Client: The target is a type II toxin-antitoxin system PemK/MazF family toxin from Luteimonas salinisoli, with this sequence: MINYGDIFWVAADESIGALSGSPHPQVVVQSDVFNHSRIATVVVCSLSSNLKRASEPGVVVLEAGEGGLDRQSVVIASQVSSIAKDRLGERIGSLSSQRVDQVVAALRFLQASHFRGR
The binder is a nanobody, numbered sequentially along the chain, and it starts as: QVQLVESGGGLVQAGGSLRLSCAASGRTSSIVLMGWFRQAPGKERESVAAILWEVGQTHYADSVKGRFTISRDNSKNTVYLQMNSLKPEDTAVYYCAAVARSPYNRYLLDEYWGQGTQVTVSS

This is the structural model for those sequences.
Amino acid sequence: MINYGDIFWVAADESIGALSGSPHPQVVVQSDVFNHSRIATVVVCSLSSNLKRASEPGVVVLEAGEGGLDRQSVVIASQVSSIAKDRLGERIGSLSSQRVDQVVAALRFLQASHFRGR
Amino acid sequence: QVQLVESGGGLVQAGGSLRLSCAASGRTSSIVLMGWFRQAPGKERESVAAILWEVGQTHYADSVKGRFTISRDNSKNTVYLQMNSLKPEDTAVYYCAAVARSPYNRYLLDEYWGQGTQVTVSS
Repeated sequence: MINYGDIFWVAADESIGALSGSPHPQVVVQSDVFNHSRIATVVVCSLSSNLKRASEPGVVVLEAGEGGLDRQSVVIASQVSSIAKDRLGERIGSLSSQRVDQVVAALRFLQASHFRGR
Repeated sequence: QVQLVESGGGLVQAGGSLRLSCAASGRTSSIVLMGWFRQAPGKERESVAAILWEVGQTHYADSVKGRFTISRDNSKNTVYLQMNSLKPEDTAVYYCAAVARSPYNRYLLDEYWGQGTQVTVSS
């Protein structure tokens, strides 16, 4: 079952090659209405262990142990994508809904900066 | 829902400082993020600084890092922008913005905006 805030390993596409297709953890930011439906896709945001990115706009810092991740990590809200549900690998853990709300809010804030003249 | 009231704008000489305030009222417990945008005449609106409300994580545009500081006062539901070492290129209308959870759908967020406050930096 796929739930809002679940963190999964997303398998690399074998046609892409190891360096460009290395598996990465990703967090589900799609509502459970769609996650539990017959819709074949899920919306996810990338995670990274590169803490140098923590000061970038649209990045949410996760503490060590949070979401089943051993080390402090970051969610890069701008790296949002829609992927097939069957691309989801092993579940690592889950963020609270409040933390996922922060990820989505960070994305909305970034998108607002691109409004022209408003 | 959420109302934002800005204050602190004005005219200041280059090298000077100003502190902007934005007080939130209404459903303030629903606020997830607050921040500041600015728009100079003839330019696109740009983000300046933001703070994740509950955790306090901040971020800044490259053009203001080291000069501007965003902070909050939880007890007053107020966010501040301390602007130091002001330059003429900081001249703009500054807008407070908030992203808050919708009262109608737990998966939706709504945006709220202040009226804007003018900051003018003379050389």
Everything said here about structures and outcomes is a model's prediction, not a laboratory measurement. Take R101G first. What does R101 do before the replacement, and how does the mutant fare?

Consultant: R101 sits in CDR3 and forms a salt bridge with the target's D101, pairing a positive charge with a negative one. The G101 mutant is predicted to bind worse than the starting design, so R101 stays. G101 has no steady contact with the target. Elsewhere, the side chain of H59 in CDR2 picks up a hydrogen bond to the backbone of the target's E56, but that evidently doesn't compensate. The likely reason is the lost charge pairing, since glycine has no side chain to replace it.

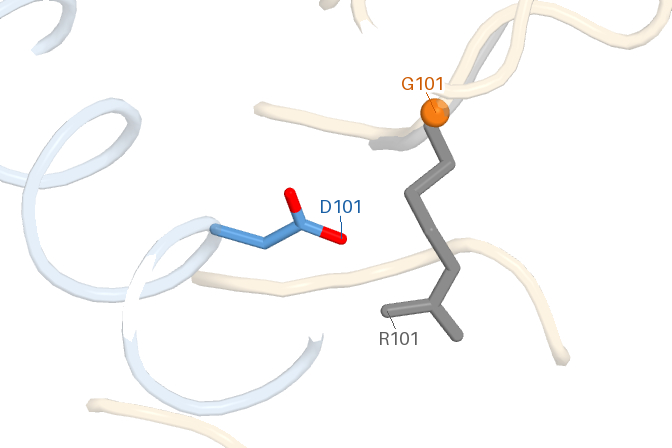
Close-up of R101G, with the old side chain gray, the new one orange and the target's D101 blue. Dashes in these pictures mark polar contacts in a single prediction; the discussion ignores those that don't recur across predictions.

Client: Now V99I, also in CDR3. What does V99 touch, and does one more carbon matter?

Consultant: V99 rests against the target's A105, a small helix residue. The I99 mutant comes out ahead in the prediction, so I99 is carried forward and becomes part of the running best. The new side chain still meets A105 and now also reaches the target's R108 and F109. Isoleucine is slightly larger than valine and just as greasy, so the gain probably comes from covering more of this helix surface.

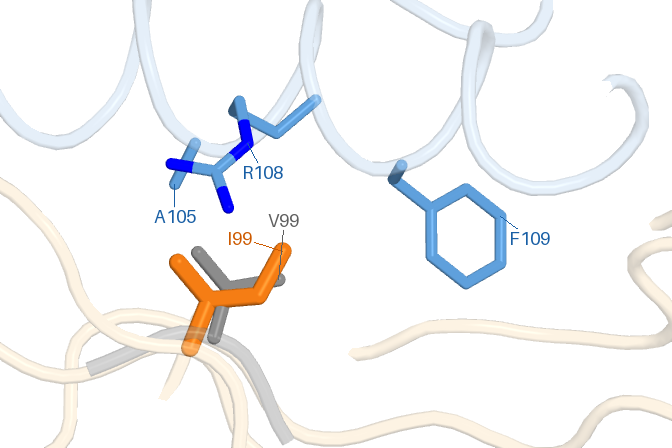
Close-up of V99I, with the target's A105, R108 and F109.

Client: With I99 in place, consider A50V in CDR2. It is another small increase in size. What is A50 next to?

Consultant: A50 lies against the ring of the target's F109. This replacement is predicted to be very harmful, falling far behind the running best, which keeps A50. The model doesn't settle on a trustworthy arrangement for the mutant, so there are no new contacts to interpret. One plausible reading is that valine's extra bulk doesn't fit in the tight space beside F109.

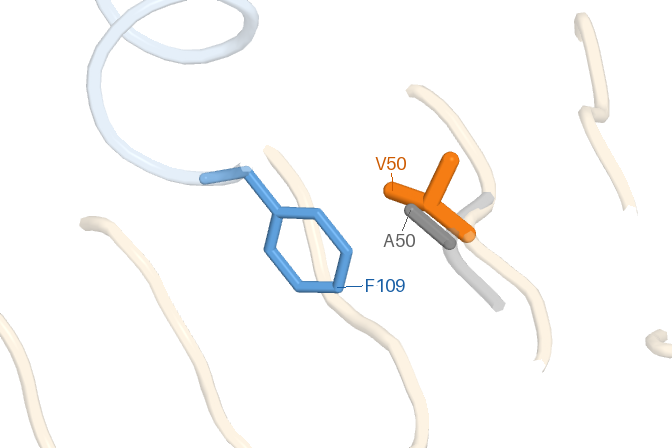
Close-up of A50V, with the target's F109.

Client: Next is Y107L, back in CDR3. What would leucine be replacing?

Consultant: In the running best, Y107 packs against the target's Y4 and S31 and makes a hydrogen bond to the target's D32. The leucine mutant is less likely to bind, by the model, and Y107 is retained. L107 still touches S31 and finds V33, but loses both Y4 and the hydrogen bond to D32. Leucine is greasy but has neither a ring nor a polar group, which probably explains the setback.

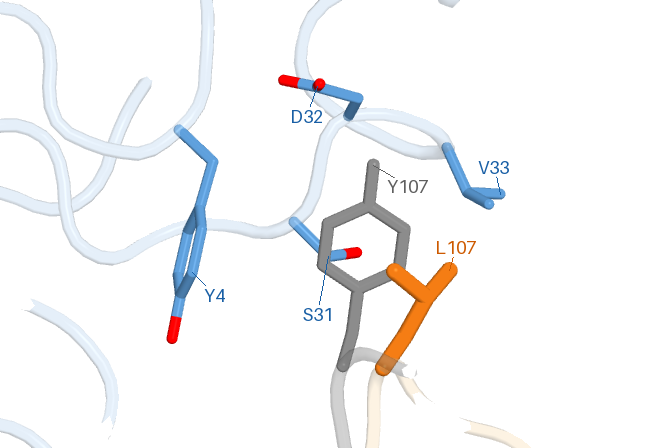
Close-up of Y107L, with the target's Y4, S31, D32 and V33.

Client: What about L52E in CDR2? That trades a greasy side chain for a negatively charged one.

Consultant: L52 packs against the target's V60, on a strand, and Q102, on a helix. The mutant is predicted to bind far worse than the running best, so L52 remains. Again the model offers no reliable arrangement, and the contacts of E52 can't be read. The likely problem is a charged group placed where a greasy side chain had been covering V60.

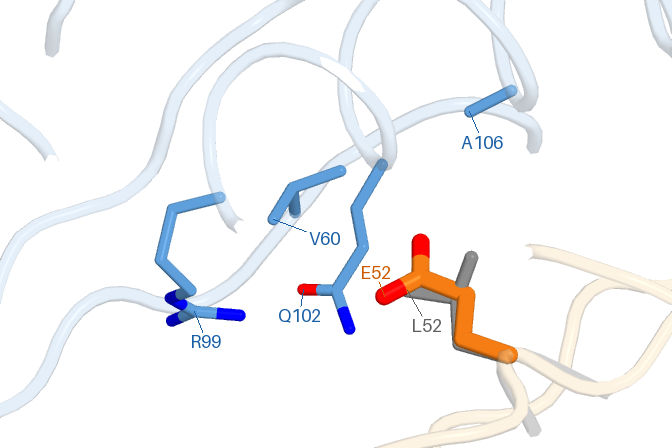
Close-up of L52E, with the target's V60, R99, Q102 and A106.

Client: Return to position 107 with Y107R. Arginine is long and positively charged, and the target's D32 is nearby. Does it take over tyrosine's role?

Consultant: Y107 brings the same contacts as before: packing on Y4 and S31, and the hydrogen bond to D32. Replacing it with arginine is predicted to weaken binding, and the running best doesn't change. R107 keeps only its contact with Y4. The side chain of Q57, in CDR2, gains a hydrogen bond to the backbone of the target's A54, without rescuing the mutant. Despite its charge, arginine shows no contact with D32, so the loss of tyrosine's combined packing and hydrogen bond is the likeliest cause.

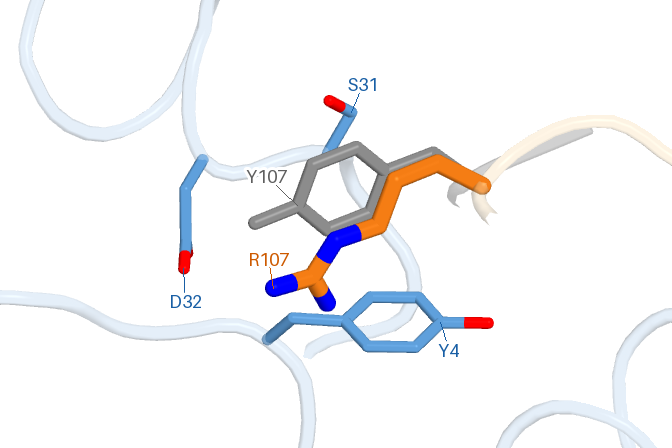
Close-up of Y107R, with the target's Y4, S31 and D32.

Client: N105D is a different case, close in size but adding a negative charge. Does N105 touch the target at all?

Consultant: Not steadily. N105 is in CDR3 but has no lasting contact with the target. Even so, the replacement is predicted to be helpful, and D105 joins I99 in the running best. D105 has no steady target contact either, so the contacts don't explain the improvement. An effect on the loop itself or a longer-range influence of the charge is possible, but neither is shown.

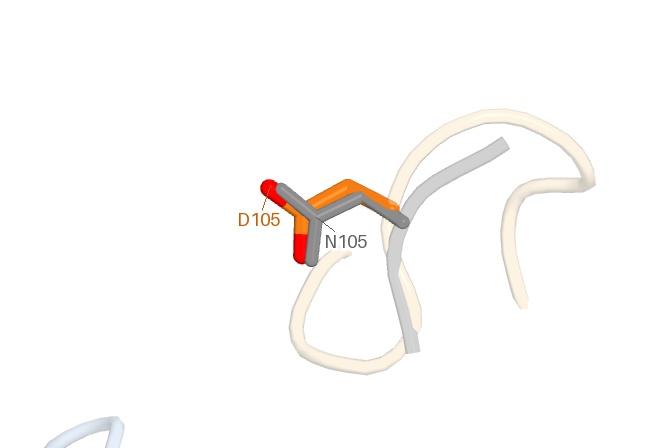
Close-up of N105D, where no target residue is close enough to be drawn.

Client: Then L108R, also in CDR3. It exchanges a greasy side chain for a charged one. What is at stake?

Consultant: Little at the interface itself, because L108 makes no steady contact with the target. The mutant is predicted to be harmless, roughly level with the running best, and it isn't carried forward. R108 in the binder, not to be confused with the target's own R108, also lacks a steady contact. That fits a side chain pointing away from the interface, where a change of charge has little to act on.

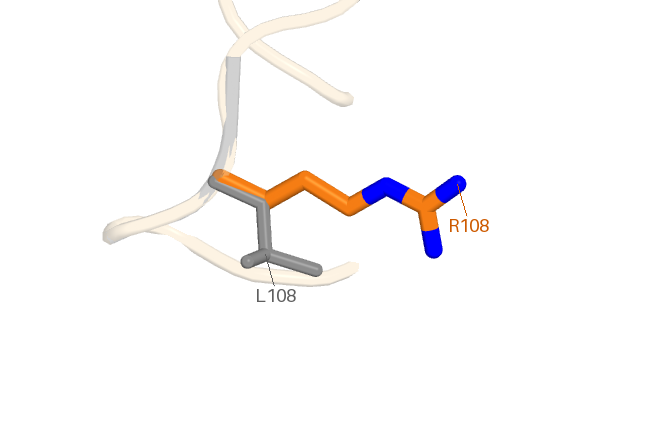
Close-up of L108R, where no target residue is close enough to be drawn.

Client: And S102H? It puts a larger, ring-bearing side chain right beside R101.

Consultant: S102 has no steady contact with the target, although its neighbor R101 does. In the prediction the mutant neither gains nor loses noticeably, so S102 is kept. H102 doesn't establish a steady contact either. The extra size and ring seem to find nothing on the target to work with.

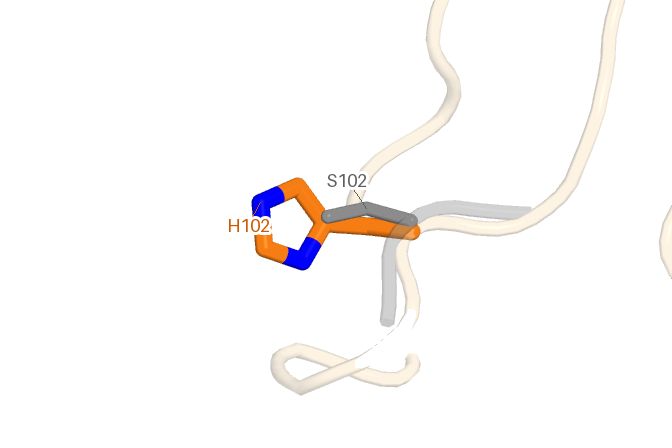
Close-up of S102H, where no target residue is close enough to be drawn.

Client: Position 107 comes up again with Y107M. Methionine is long, flexible and greasy. What happens to tyrosine's contacts?

Consultant: Y107 is still packing on Y4 and S31 and hydrogen-bonding to D32. The methionine mutant comes out behind in the prediction, leaving the running best as it is. M107 actually packs on all three target residues, Y4, S31 and D32, but it can't keep the hydrogen bond. V55 in CDR2 also loses its contact with the target's Q102. Since the packing at 107 is largely preserved, the missing hydrogen bond is a reasonable suspect.

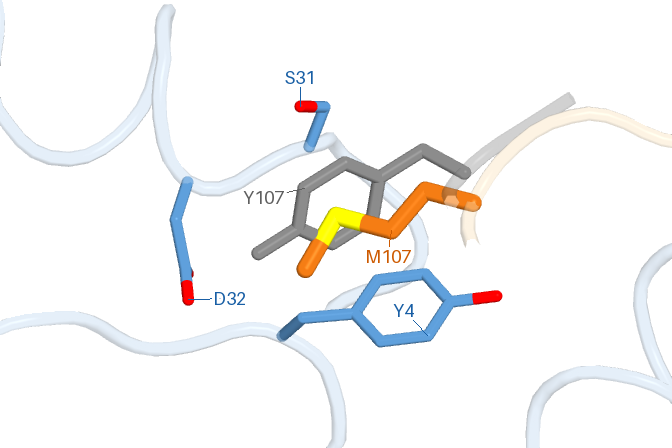
Close-up of Y107M, with the target's Y4, S31 and D32.

Client: L52G revisits CDR2, this time removing the side chain without adding a charge. How does that compare?

Consultant: L52 is the residue that packs on V60 and Q102. Its removal is predicted to be strongly harmful, and L52 stays in the running best. G52 has no steady contact with the target. E54 gains a hydrogen bond to Q102, but other contacts disappear: L33 with F109, F37 with S113, and V55 with Q102. Losing leucine's greasy surface probably leaves a gap that disturbs the neighboring packing.

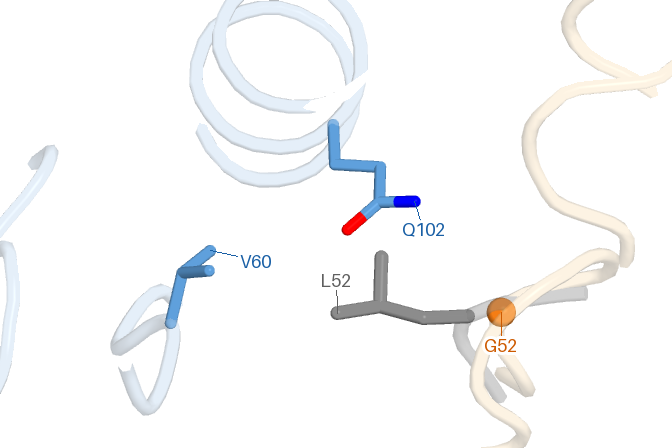
Close-up of L52G, with the target's V60 and Q102.

Client: E111M, at the end of CDR3, would give up a charged side chain. What does E111 contribute?

Consultant: E111 packs on the target's R108 and forms a salt bridge with it. The methionine mutant is predicted to bind better, so M111 joins I99 and D105 in the running best. The salt bridge is gone, and M111 packs on the target's A112 instead. Greasy contact with this small nonpolar residue seems to suit the spot better than the charge pair did, though the contacts alone can't prove it.

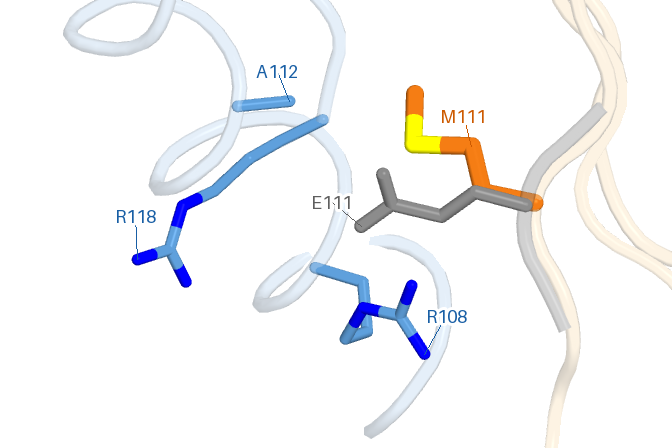
Close-up of E111M, with the target's R108, A112 and R118.

Client: Now R101Y. Unlike glycine, tyrosine has a sizeable side chain that can still form hydrogen bonds. Is that enough opposite D101?

Consultant: R101 holds its salt bridge with the target's D101 in the running best. The tyrosine mutant is predicted to bind worse, and R101 is kept. Y101 does pack on D101 and hydrogen-bond to it. Meanwhile, Q57 loses its packing on V60, and Y107 loses both its contact with Y4 and its hydrogen bond to D32. Tyrosine carries no positive charge to pair with D101, which is the likely shortfall, perhaps compounded by those losses.

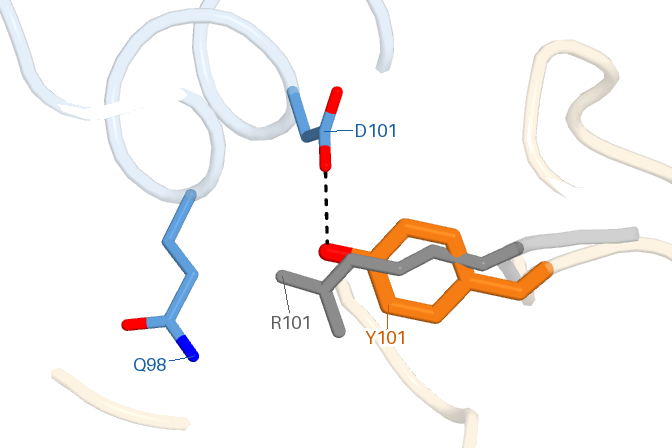
Close-up of R101Y, with the target's Q98 and D101.

Client: G35Y places a large ring where there was no side chain. What surrounds G35?

Consultant: G35 is in CDR1 and makes only marginal contact with the target's F109. The replacement is predicted to be severely harmful, and the running best keeps its glycine. No dependable arrangement emerges for the mutant, so its contacts can't be described. The simplest inference is that there is no room for a side chain as bulky as tyrosine here.

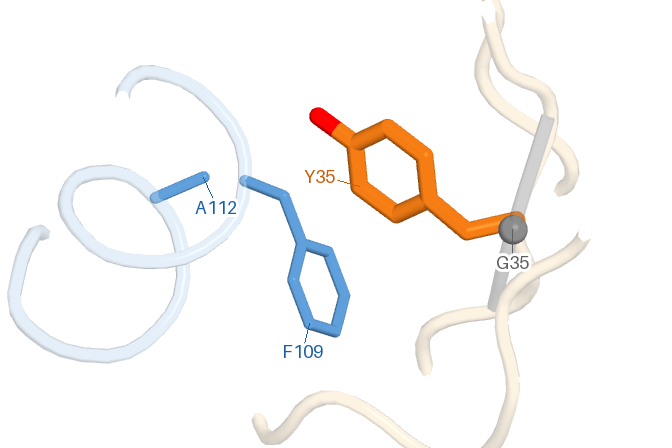
Close-up of G35Y, with the target's F109 and A112.

Client: Consider Y107K too. Lysine is positively charged, like arginine, but slimmer. How does it do near D32?

Consultant: In the current running best, Y107 packs on Y4, S31 and D32 and hydrogen-bonds to D32. Lysine is predicted to weaken binding, so tyrosine holds its place. K107 still packs on Y4 and S31 but loses both contacts with D32, and Q57 gives up its packing on V60. As with arginine, a positive charge doesn't secure D32, and the ring and hydrogen bond of tyrosine are missing.

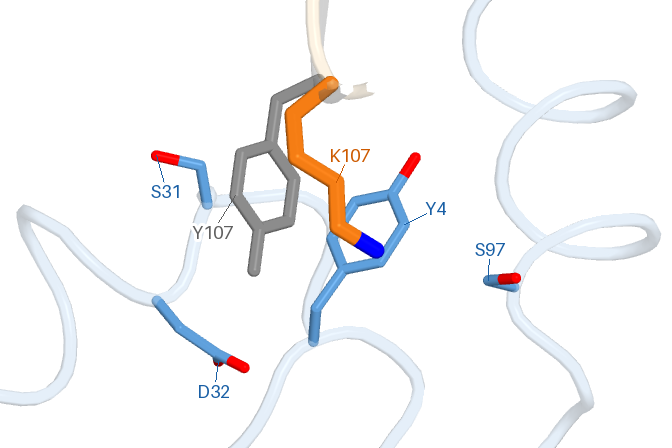
Close-up of Y107K, with the target's Y4, S31, D32 and S97.

Client: Where does that leave the design?

Consultant: The overall best carries three replacements, V99I, N105D and E111M, and is predicted to bind far better than the starting design. Its sequence is: QVQLVESGGGLVQAGGSLRLSCAASGRTSSIVLMGWFRQAPGKERESVAAILWEVGQTHYADSVKGRFTISRDNSKNTVYLQMNSLKPEDTAVYYCAAIARSPYDRYLLDMYWGQGTQVTVSS

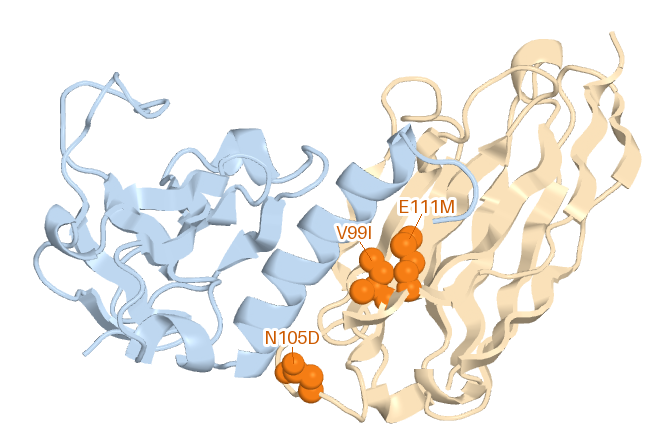
The whole final complex, with the target pale blue, the binder pale orange and the changed side chains as orange spheres.

Client: So what does this target want from a binder?

Consultant: The predictions favor a largely greasy surface against the target's helix residues A105, F109 and A112, with a few well-placed polar contacts around it. At 99, isoleucine is favored over valine, apparently because it covers more of that helix. At 52, they favor leucine against V60 and Q102; both a charged replacement and an empty space are strongly disfavored. At 111, methionine is favored over glutamate, even at the cost of a salt bridge.

Polar chemistry matters in particular places. Position 101 favors arginine, whose charge pairs with the target's D101; tyrosine's hydrogen bond there isn't an adequate substitute. Position 107 favors tyrosine, which combines a ring with a hydrogen bond to D32. Leucine, methionine, arginine and lysine all lose that bond, and all are predicted to bind worse.

Close to F109, the predictions advise against added bulk: alanine is preferred at 50 and glycine at 35, at least over the single larger residue tried at each. Positions 102 and 108 appear tolerant of the one change tried at each. Aspartate at 105 is favored, but without a contact to explain it, so it is a weaker basis for a general rule. The contrast between 101 and 111 may be the most useful lesson: a salt bridge is worth keeping in one place and worth trading for greasy contact in another, so each needs to be judged where it sits.